# Antibody variants against a bacterial eL8/eL30/eS12/Gadd45 domain protein

A phenylalanine in a short helix near the target's C-terminus offered the binder a large aromatic ring amid mostly polar neighbours. The target was a bacterial ribosomal protein eL8/eL30/eS12/Gadd45 domain-containing protein, and the binder was an antibody Fv. All structures were modelled, and effects on binding were predicted from them rather than measured.

Target sequence: MSREQLRLLGLARRAGAVVVGTEAVRRSLRRGELGVVVLAGDCSRRVEEKVGRLARYRGVPTIVGPEAAELGRILGKGPVGSAGVKRGELARGILQSRSLDFSSTSVEER

Starting design: VH: QITLKESGPTLVKPTQTLTLTCTFSGFSMTLPGILISWIRQPPGKALEWLALINGADKKFNNPSLKSRLTVTKDTSKNQVVLTMTNMDPVDTATYYCARIEGDGGFGYWGQGTLVTVSS VL: DIQMTQSPSSLSTSVGDRVTITCRASQGIKNNLAWYQQKPGKAPKLLIYEASYLQSGVASRFSGSGSGTDFTFTISSLQPEDVATYFCQQAANYTLTFGQGTKLEIK

Here is the predicted structure of the unmutated complex.
């Protein structure tokens, strides 16, 4: 994540728009509440499969963030493997703040 | 702890194919947002980016070397493999694997392996 | 390809001095620039990302500025352990390119 995306994540946290932790994120995904999911850069394969697969099924974008320790510091918590931002302007802002998309198939091969 | 380590031959003859393996730990490579790159540095010279691959198996090669490079991954083994054909003495360099961050910087590097190409 | 040109190629200065190194891109790259430190026989270490942001665990005497084509890396007060080669890297596209480096020595 870029510095601007991390700034917006911090704002979302203060606004009460962030869900933290694998089970809470999965619950909010099942309820259709999230606009974006953030996975720690060192999240386990189990977390990635449990959260990443559900997010893809629900059509919710996933972004790879910093390591769990750093992600936790930004969110005012201990280490965080996964977090979600509720649908709204802050989630849309995080998605629109990318300078270069290193993340996926949205990068066109020529 | 995120770590990467390069392994493979340290001496190859001209025209041979080089195969290097990057073994990593502390993350899995199944997400598109995880990218591993190969970078080389000839002794006393600048770094040169070679290739990258992401968790969704998207690949990008340096255009100046495109036909010589193949990058693949084995997600279950936490490995990324570089193959470079038709080695020449000018390809003598330290070869690194590194993880690129979402901000475009390389935050995690292997220690590097020196590959000498000599007859 | 986006060419990255560093200046100077080498620099010799004293402990406590302010060090300034520049990097110029051949075309606009916004803030998509990183700075690295590399000591002999070691892998590069990321110091600065997105032109001006300090990587976690990096000393506050290191800083970066600039956008577009002209970028500056600064060490506010040189320490003995800062003897290394410093280089920039652009990430404005997938054909990543590096500056040729600046070798920093202490008198």
């Amino acid at each position: 994540m870029s510095r601007e995306q991390l700034r917006l994540l911090g704002l979302a946290r203060r606004a009460g728009a962030v869900v933290v932790g694998t089970e809470a994120v999965r619950r909010s995904l099942r309820r259709g509440e999230l606009g974006v999911v953030v996975l720690a850069g060192d999240c386990s394969r189990r977390v990635e499969e449990k959260v990443g697969r559900l997010a893809r099924y629900r059509g919710v974008p996933t972004i790879v963030g910093p390591e769990a320790a750093e992600l936790g510091r930004i969110l005012g918590k201990g280490p965080v493997g996964s977090a979600g931002v509720k649908r709204g302007e802050l989630a849309r802002g995080i998605l629109q703040s990318r300078s270069l998309d290193f993340s996926s198939t949205s990068v066109e091969e020529r | 702890q995120i770590t990467l380590k390069e392994s493979g031959p340290t001496l190859v003859k001209p025209t041979q194919t080089l195969t290097l393996t990057c073994t990593f730990s502390g993350f899995s490579m199944t997400l598109p947002g995880i990218l591993i790159s190969w970078i080389r540095q000839p002794p006393g010279k600048a770094l040169e980016w070679l290739a990258l691959i992401n968790g969704a198996d998207k690949k990008f090669n340096n255009p100046s070397l495109k036909s010589r490079l193949t990058v693949t991954k084995d997600t279950s083994k936490n490995q990324v493999v570089l193959t470079m054909t038709n080695m020449d003495p000018v390809d003598t360099a330290t070869y690194y694997c590194a993880r690129i961050e979402g901000d475009g910087g390389f935050g995690y590097w292997g220690q590097g392996t020196l590959v000498t190409v000599s007859s | 390809d986006i060419q990255m040109t560093q200046s100077p190629s080498s620099l010799s200065t004293s402990v406590g001095d302010r060090v300034t190194i520049t990097c110029r891109a051949s075309q606009g790259i916004k803030n998509n620039l990183a700075w690295y430190q590399q000591k002999p026989g070691k892998a590069p270490k990321l110091l600065i990302y997105e032109a001006s942001y300090l990587q976690s665990g990096v000393a506050s005497r290191f800083s970066g500025s600039g956008s577009g084509t002209d970028f500056t890396f600064t060490i506010s007060s040189l320490q003995p352990e800062d003897v290394a080669t410093y280089f920039c890297q652009q990430a404005a596209n997938y054909t990543l390119t590096f500056g040729q480096g600046t070798k920093l020595e202490i008198k």

Numbering ran sequentially along each chain, without an antibody scheme. Initially, heavy-chain Leu35 and Ile100 and light-chain Tyr94 surrounded that ring, target Phe102.

## Heavy-chain Y108H with light-chain Y49E and N93V

Heavy-chain Tyr108 in CDR-H3 lay against target Glu67 and hydrogen-bonded to it. Light-chain framework Tyr49 grazed target Arg3, while Asn93 in CDR-L3 had no steady partner. The variant ranked worse than the start and could not be placed confidently on the target, leaving the responsible mutation unclear.

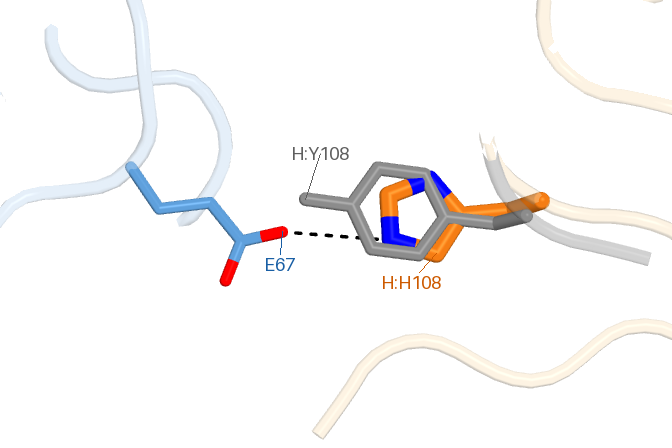
Heavy-chain Y108H beside target Glu67, with the old side chain gray, the new one orange and the target blue. Dashes in these pictures mark polar contacts in a single prediction; the text goes by what most predictions agree on, which may be fewer bonds.

## Light-chain Y94G

Tyr94 in CDR-L3 touched target Leu100, Asp101 and Phe102 and hydrogen-bonded to the Asp101 backbone. The predicted effect was negative, and no reliable pose emerged. Glycine probably removed useful packing and loosened the loop.

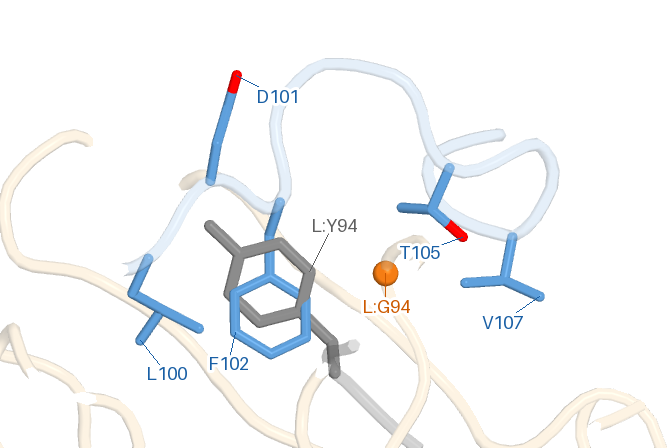
Light-chain Y94G near target Leu100, Asp101 and Phe102.

## Heavy-chain F60V

Phe60 in CDR-H2 rested on target Val107. Valine made a poorer predicted binder than the start. Its placement was uncertain, but the shorter side chain may have failed to reach the target.

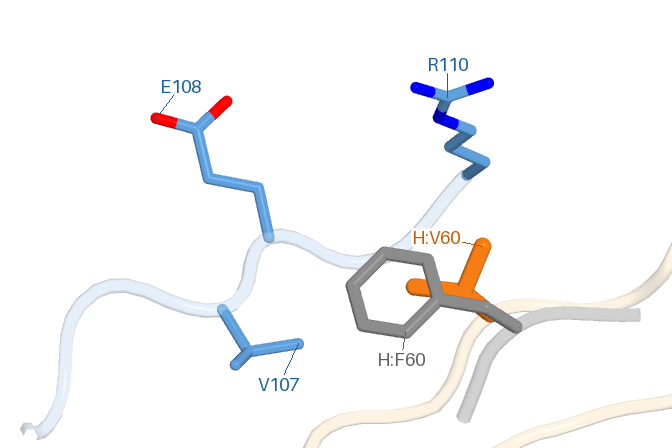
Heavy-chain F60V near target Val107, Glu108 and Arg110.

## Heavy-chain S28V

Ser28 in CDR-H1 lay against target Arg45. The mutation was expected to enhance affinity, and this variant became the best design so far. Val28 touched both Arg45 and Glu48 on a target helix, suggesting that its methyl groups suited the hydrocarbon stems of these charged residues.

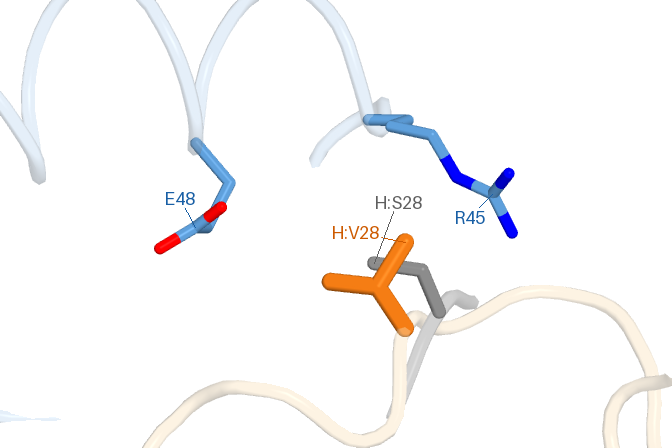
Heavy-chain S28V beside target Arg45 and Glu48.

## Heavy-chain D103N with light-chain L96V

Heavy-chain Asp103 in CDR-H3 brushed target Met1, and light-chain Leu96 in CDR-L3 had no consistent contact. The pair ranked far better than the best design so far, and both were carried forward. Asn103 only skimmed target Met1 and Ser2, but Val96 packed against target Phe102, and light-chain Asn93 gained a backbone hydrogen bond to target Asp101. The smaller valine may have let the ring settle closer, although this variant did not separate the two mutations.

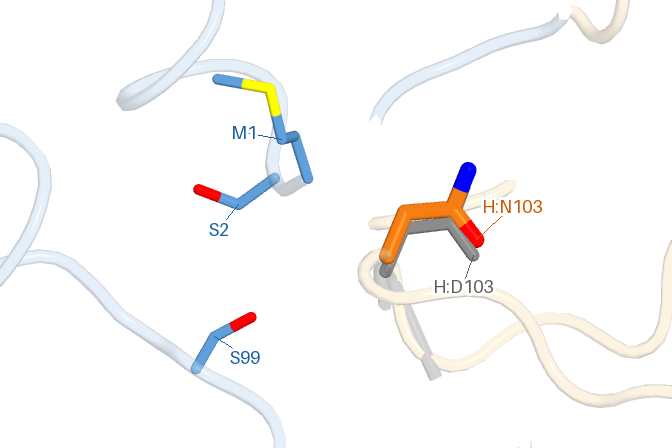
Heavy-chain D103N near target Met1, Ser2 and Ser99.

## Heavy-chain L35F

Leu35 in CDR-H1 contacted target Phe102. Phenylalanine was expected to hurt. It kept that contact and reached target Leu100, while heavy-chain Leu31 traded target Thr62 for Leu39. The larger ring may have nudged the loop into a less favorable fit.

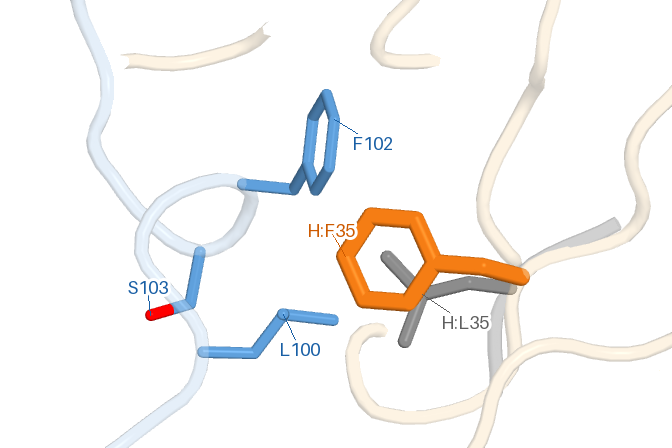
Heavy-chain L35F near target Leu100, Phe102 and Ser103.

## Heavy-chain F60Y and I100L with light-chain N32V

In the best design so far, heavy-chain Phe60 touched target Phe102 and Arg110, and heavy-chain Ile100 in CDR-H3 touched target Leu100. Light-chain Asn32 in CDR-L1 grazed target Ser99. The predicted effect was positive, and all three mutations were kept.

Tyr60 retained the Phe102 contact, the new heavy-chain leucine reached both target Leu100 and Phe102, and Val32 remained peripheral. Better hydrophobic packing was a plausible cause, but no single mutation could be credited.

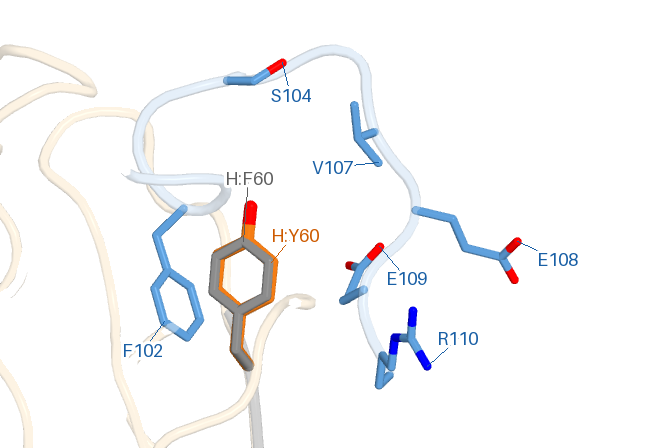
Heavy-chain F60Y near target Phe102, Val107 and Arg110.

## Heavy-chain F27R and L100Y

Phe27 in CDR-H1 skimmed the target loop from Gly41 to Cys43, while heavy-chain Leu100 bridged target Leu100 and Phe102. This variant ranked far worse. Arg27 hydrogen-bonded to the backbone of target Asp42, and Tyr100 to that of target Leu100. However, the binder shifted, and heavy-chain Val28 lost target Arg45 and Glu48. The new bonds apparently could not repay the disturbed packing.

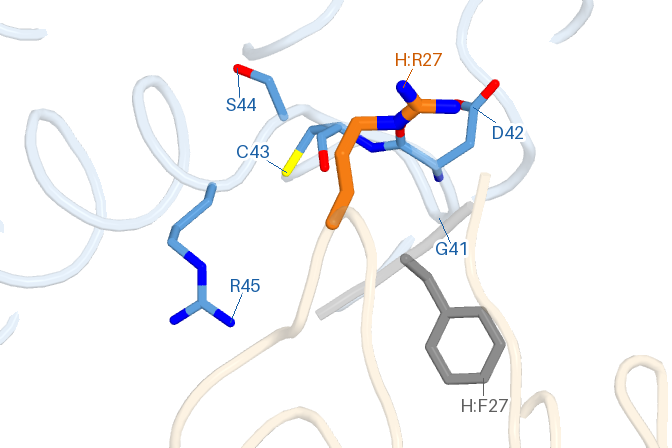
Heavy-chain F27R beside target Gly41 through Arg45.

## Heavy-chain K58P, G104T and Y108T

Lys58 in CDR-H2 had no steady partner, Gly104 in CDR-H3 brushed target Leu100, and Tyr108 held target Glu67. Together the mutations were expected to reduce affinity greatly. No dependable pose was found, so altered loop shapes and loss of the Glu67 hydrogen bond remained only possible causes.

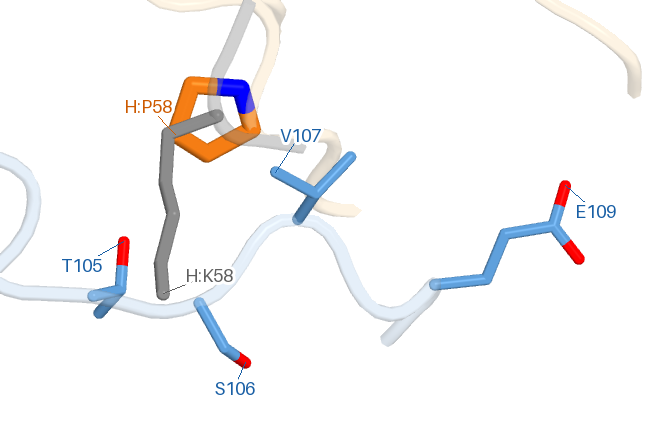
Heavy-chain K58P with target Thr105, Ser106, Val107 and Glu109.

## Heavy-chain G33F and K59N

Gly33 in CDR-H1 lightly touched target Val64, and Lys59 in CDR-H2 made no lasting contact. The result was a far poorer predicted binder. Phe33 reached target Thr62, Ile63, Val64 and Ser103, Asn59 stayed unengaged, and heavy-chain framework Trp49 lost target Phe102. Bulk in place of glycine may have wedged the surfaces apart, though K59N could also have contributed.

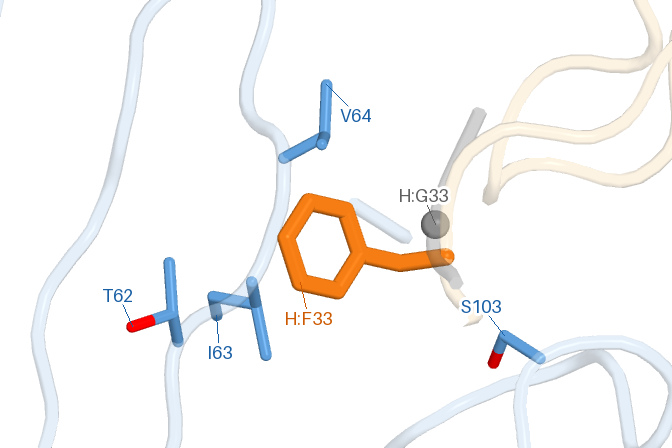
Heavy-chain G33F near target Thr62, Ile63, Val64 and Ser103.

## Heavy-chain F27Y and I34E

Phe27 grazed target Gly41 to Cys43, and Ile34 in CDR-H1 sat on target Val64. The predicted effect was strongly negative. Both new residues kept the same partners, so contacts alone did not explain it. One likely cost was pulling a charged glutamate out of water to face a nonpolar valine.

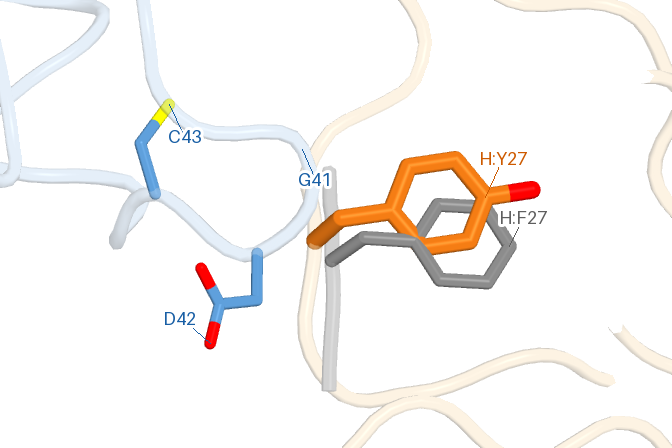
Heavy-chain F27Y beside target Gly41, Asp42 and Cys43.

## Heavy-chain T30I

Thr30 in CDR-H1 hydrogen-bonded to target Glu48. The variant ranked about level with the best design so far and was not adopted. Ile30 packed against Glu48 instead, while heavy-chain Pro32 reached target Ser104 and heavy-chain Thr75 made a backbone hydrogen bond to target Arg45. These gains perhaps balanced the lost bond.

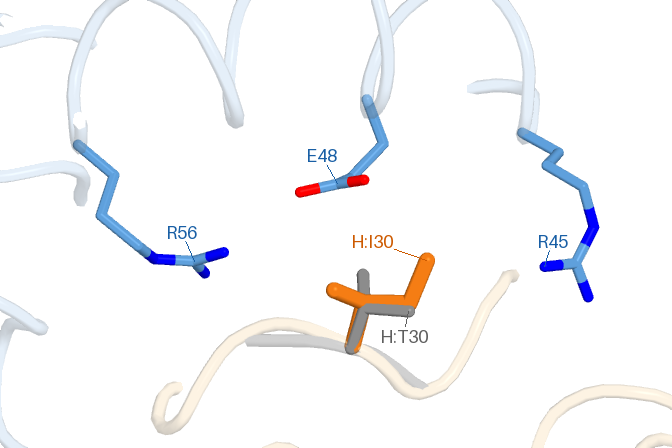
Heavy-chain T30I near target Arg45, Glu48 and Arg56.

## Light-chain Y94K

Tyr94 now lay against target Asp101, Phe102 and Val107. Predicted binding was essentially unchanged, and tyrosine stayed. Lys94 kept only the Asp101 contact. Unlike glycine, a long side chain may have sufficed here, although the two substitutions were made in different backgrounds. Heavy-chain Trp49 also lost target Phe102, so that loss did not always signal a worse ranking.

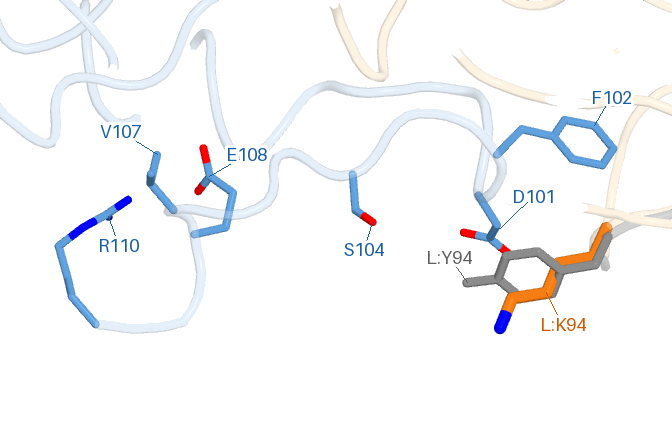
Light-chain Y94K near target Asp101, Phe102 and Val107.

## Light-chain V96L

Val96 contacted target Phe102, and this mutation restored the starting leucine. The reversal was expected to reduce affinity. Leu96 scarcely met the ring, and heavy-chain Trp49 lost it. This isolated change supported a contribution from valine to the earlier paired gain, probably through its compact shape.

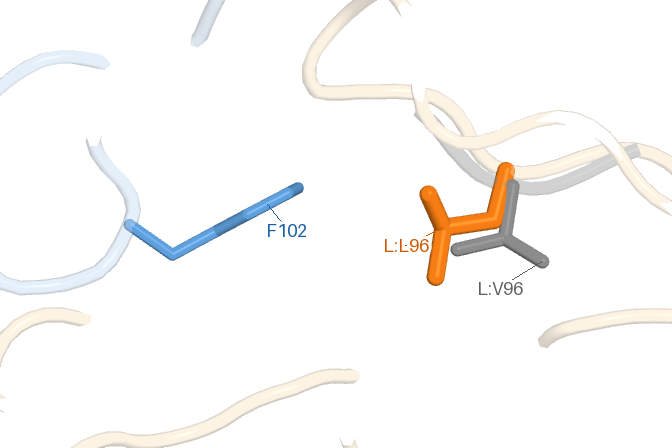
Light-chain V96L beside target Phe102.

## Heavy-chain L100G

Heavy-chain Leu100 pressed against target Leu100 and Phe102. With glycine, the design ranked far worse. The position lost steady contact with the target, and heavy-chain Trp49 left Phe102. New hydrogen bonds elsewhere, to the backbones of target Met1 and Phe102, apparently could not offset a gap in the hydrophobic cluster.

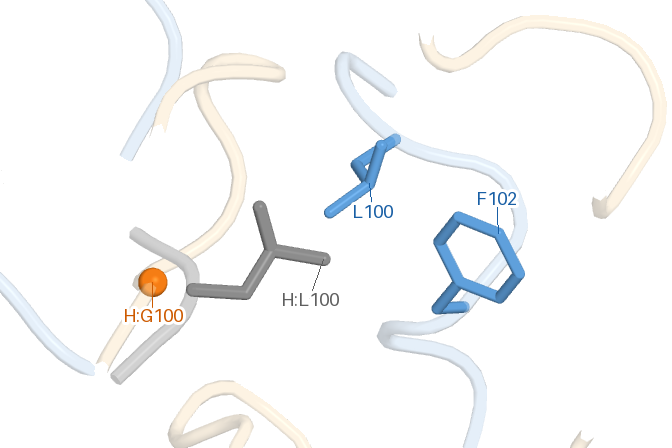
Heavy-chain L100G near target Leu100 and Phe102.

## Heavy-chain S28V, F60Y, I100L and D103N with light-chain N32V and L96V

The best design overall carried these six mutations. It ranked far better than the start, and its interface was predicted with confidence.

Final design: VH: QITLKESGPTLVKPTQTLTLTCTFSGFVMTLPGILISWIRQPPGKALEWLALINGADKKYNNPSLKSRLTVTKDTSKNQVVLTMTNMDPVDTATYYCARLEGNGGFGYWGQGTLVTVSS VL: DIQMTQSPSSLSTSVGDRVTITCRASQGIKNVLAWYQQKPGKAPKLLIYEASYLQSGVASRFSGSGSGTDFTFTISSLQPEDVATYFCQQAANYTVTFGQGTKLEIK

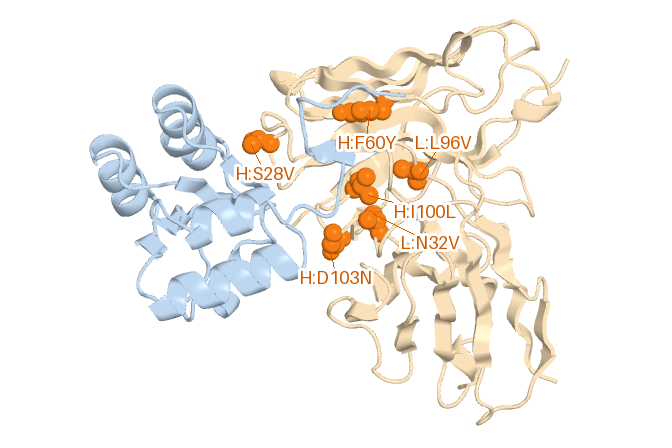
The final complex, with the target pale blue, the binder pale orange and side chains differing from the start as orange spheres.

## What the predictions favored

The predictions favored a fitted hydrophobic pocket around target Phe102, built from heavy-chain Leu35, Trp49, Leu52, Tyr60 and Leu100 and light-chain Tyr94 and Val96. Leucine suited heavy-chain positions 35 and 100, an aromatic ring suited heavy-chain 60, and valine suited light-chain 96. Light-chain 94 accepted tyrosine or lysine.

In the heavy-chain CDR-H1 loop, the preferred design placed Val28 against target Arg45 and Glu48 and nonpolar Leu31 and Ile34 against target Val64, while position 30 tolerated threonine or isoleucine. Hydrogen bonds joined heavy-chain Arg99 and Tyr108 to target Gly41 and Glu67, respectively, and light-chain Tyr49 and Glu50 to target Arg3.

The predictions disfavored glycine at heavy-chain 100 or light-chain 94, valine at heavy-chain 60, and extra bulk at heavy-chain 35 or light-chain 96. Combined mutations also cautioned, less directly, against bulk at heavy-chain 33, charge at 34 and replacement of Tyr108. Added hydrogen bonds seemed a poor trade for well-fitted packing.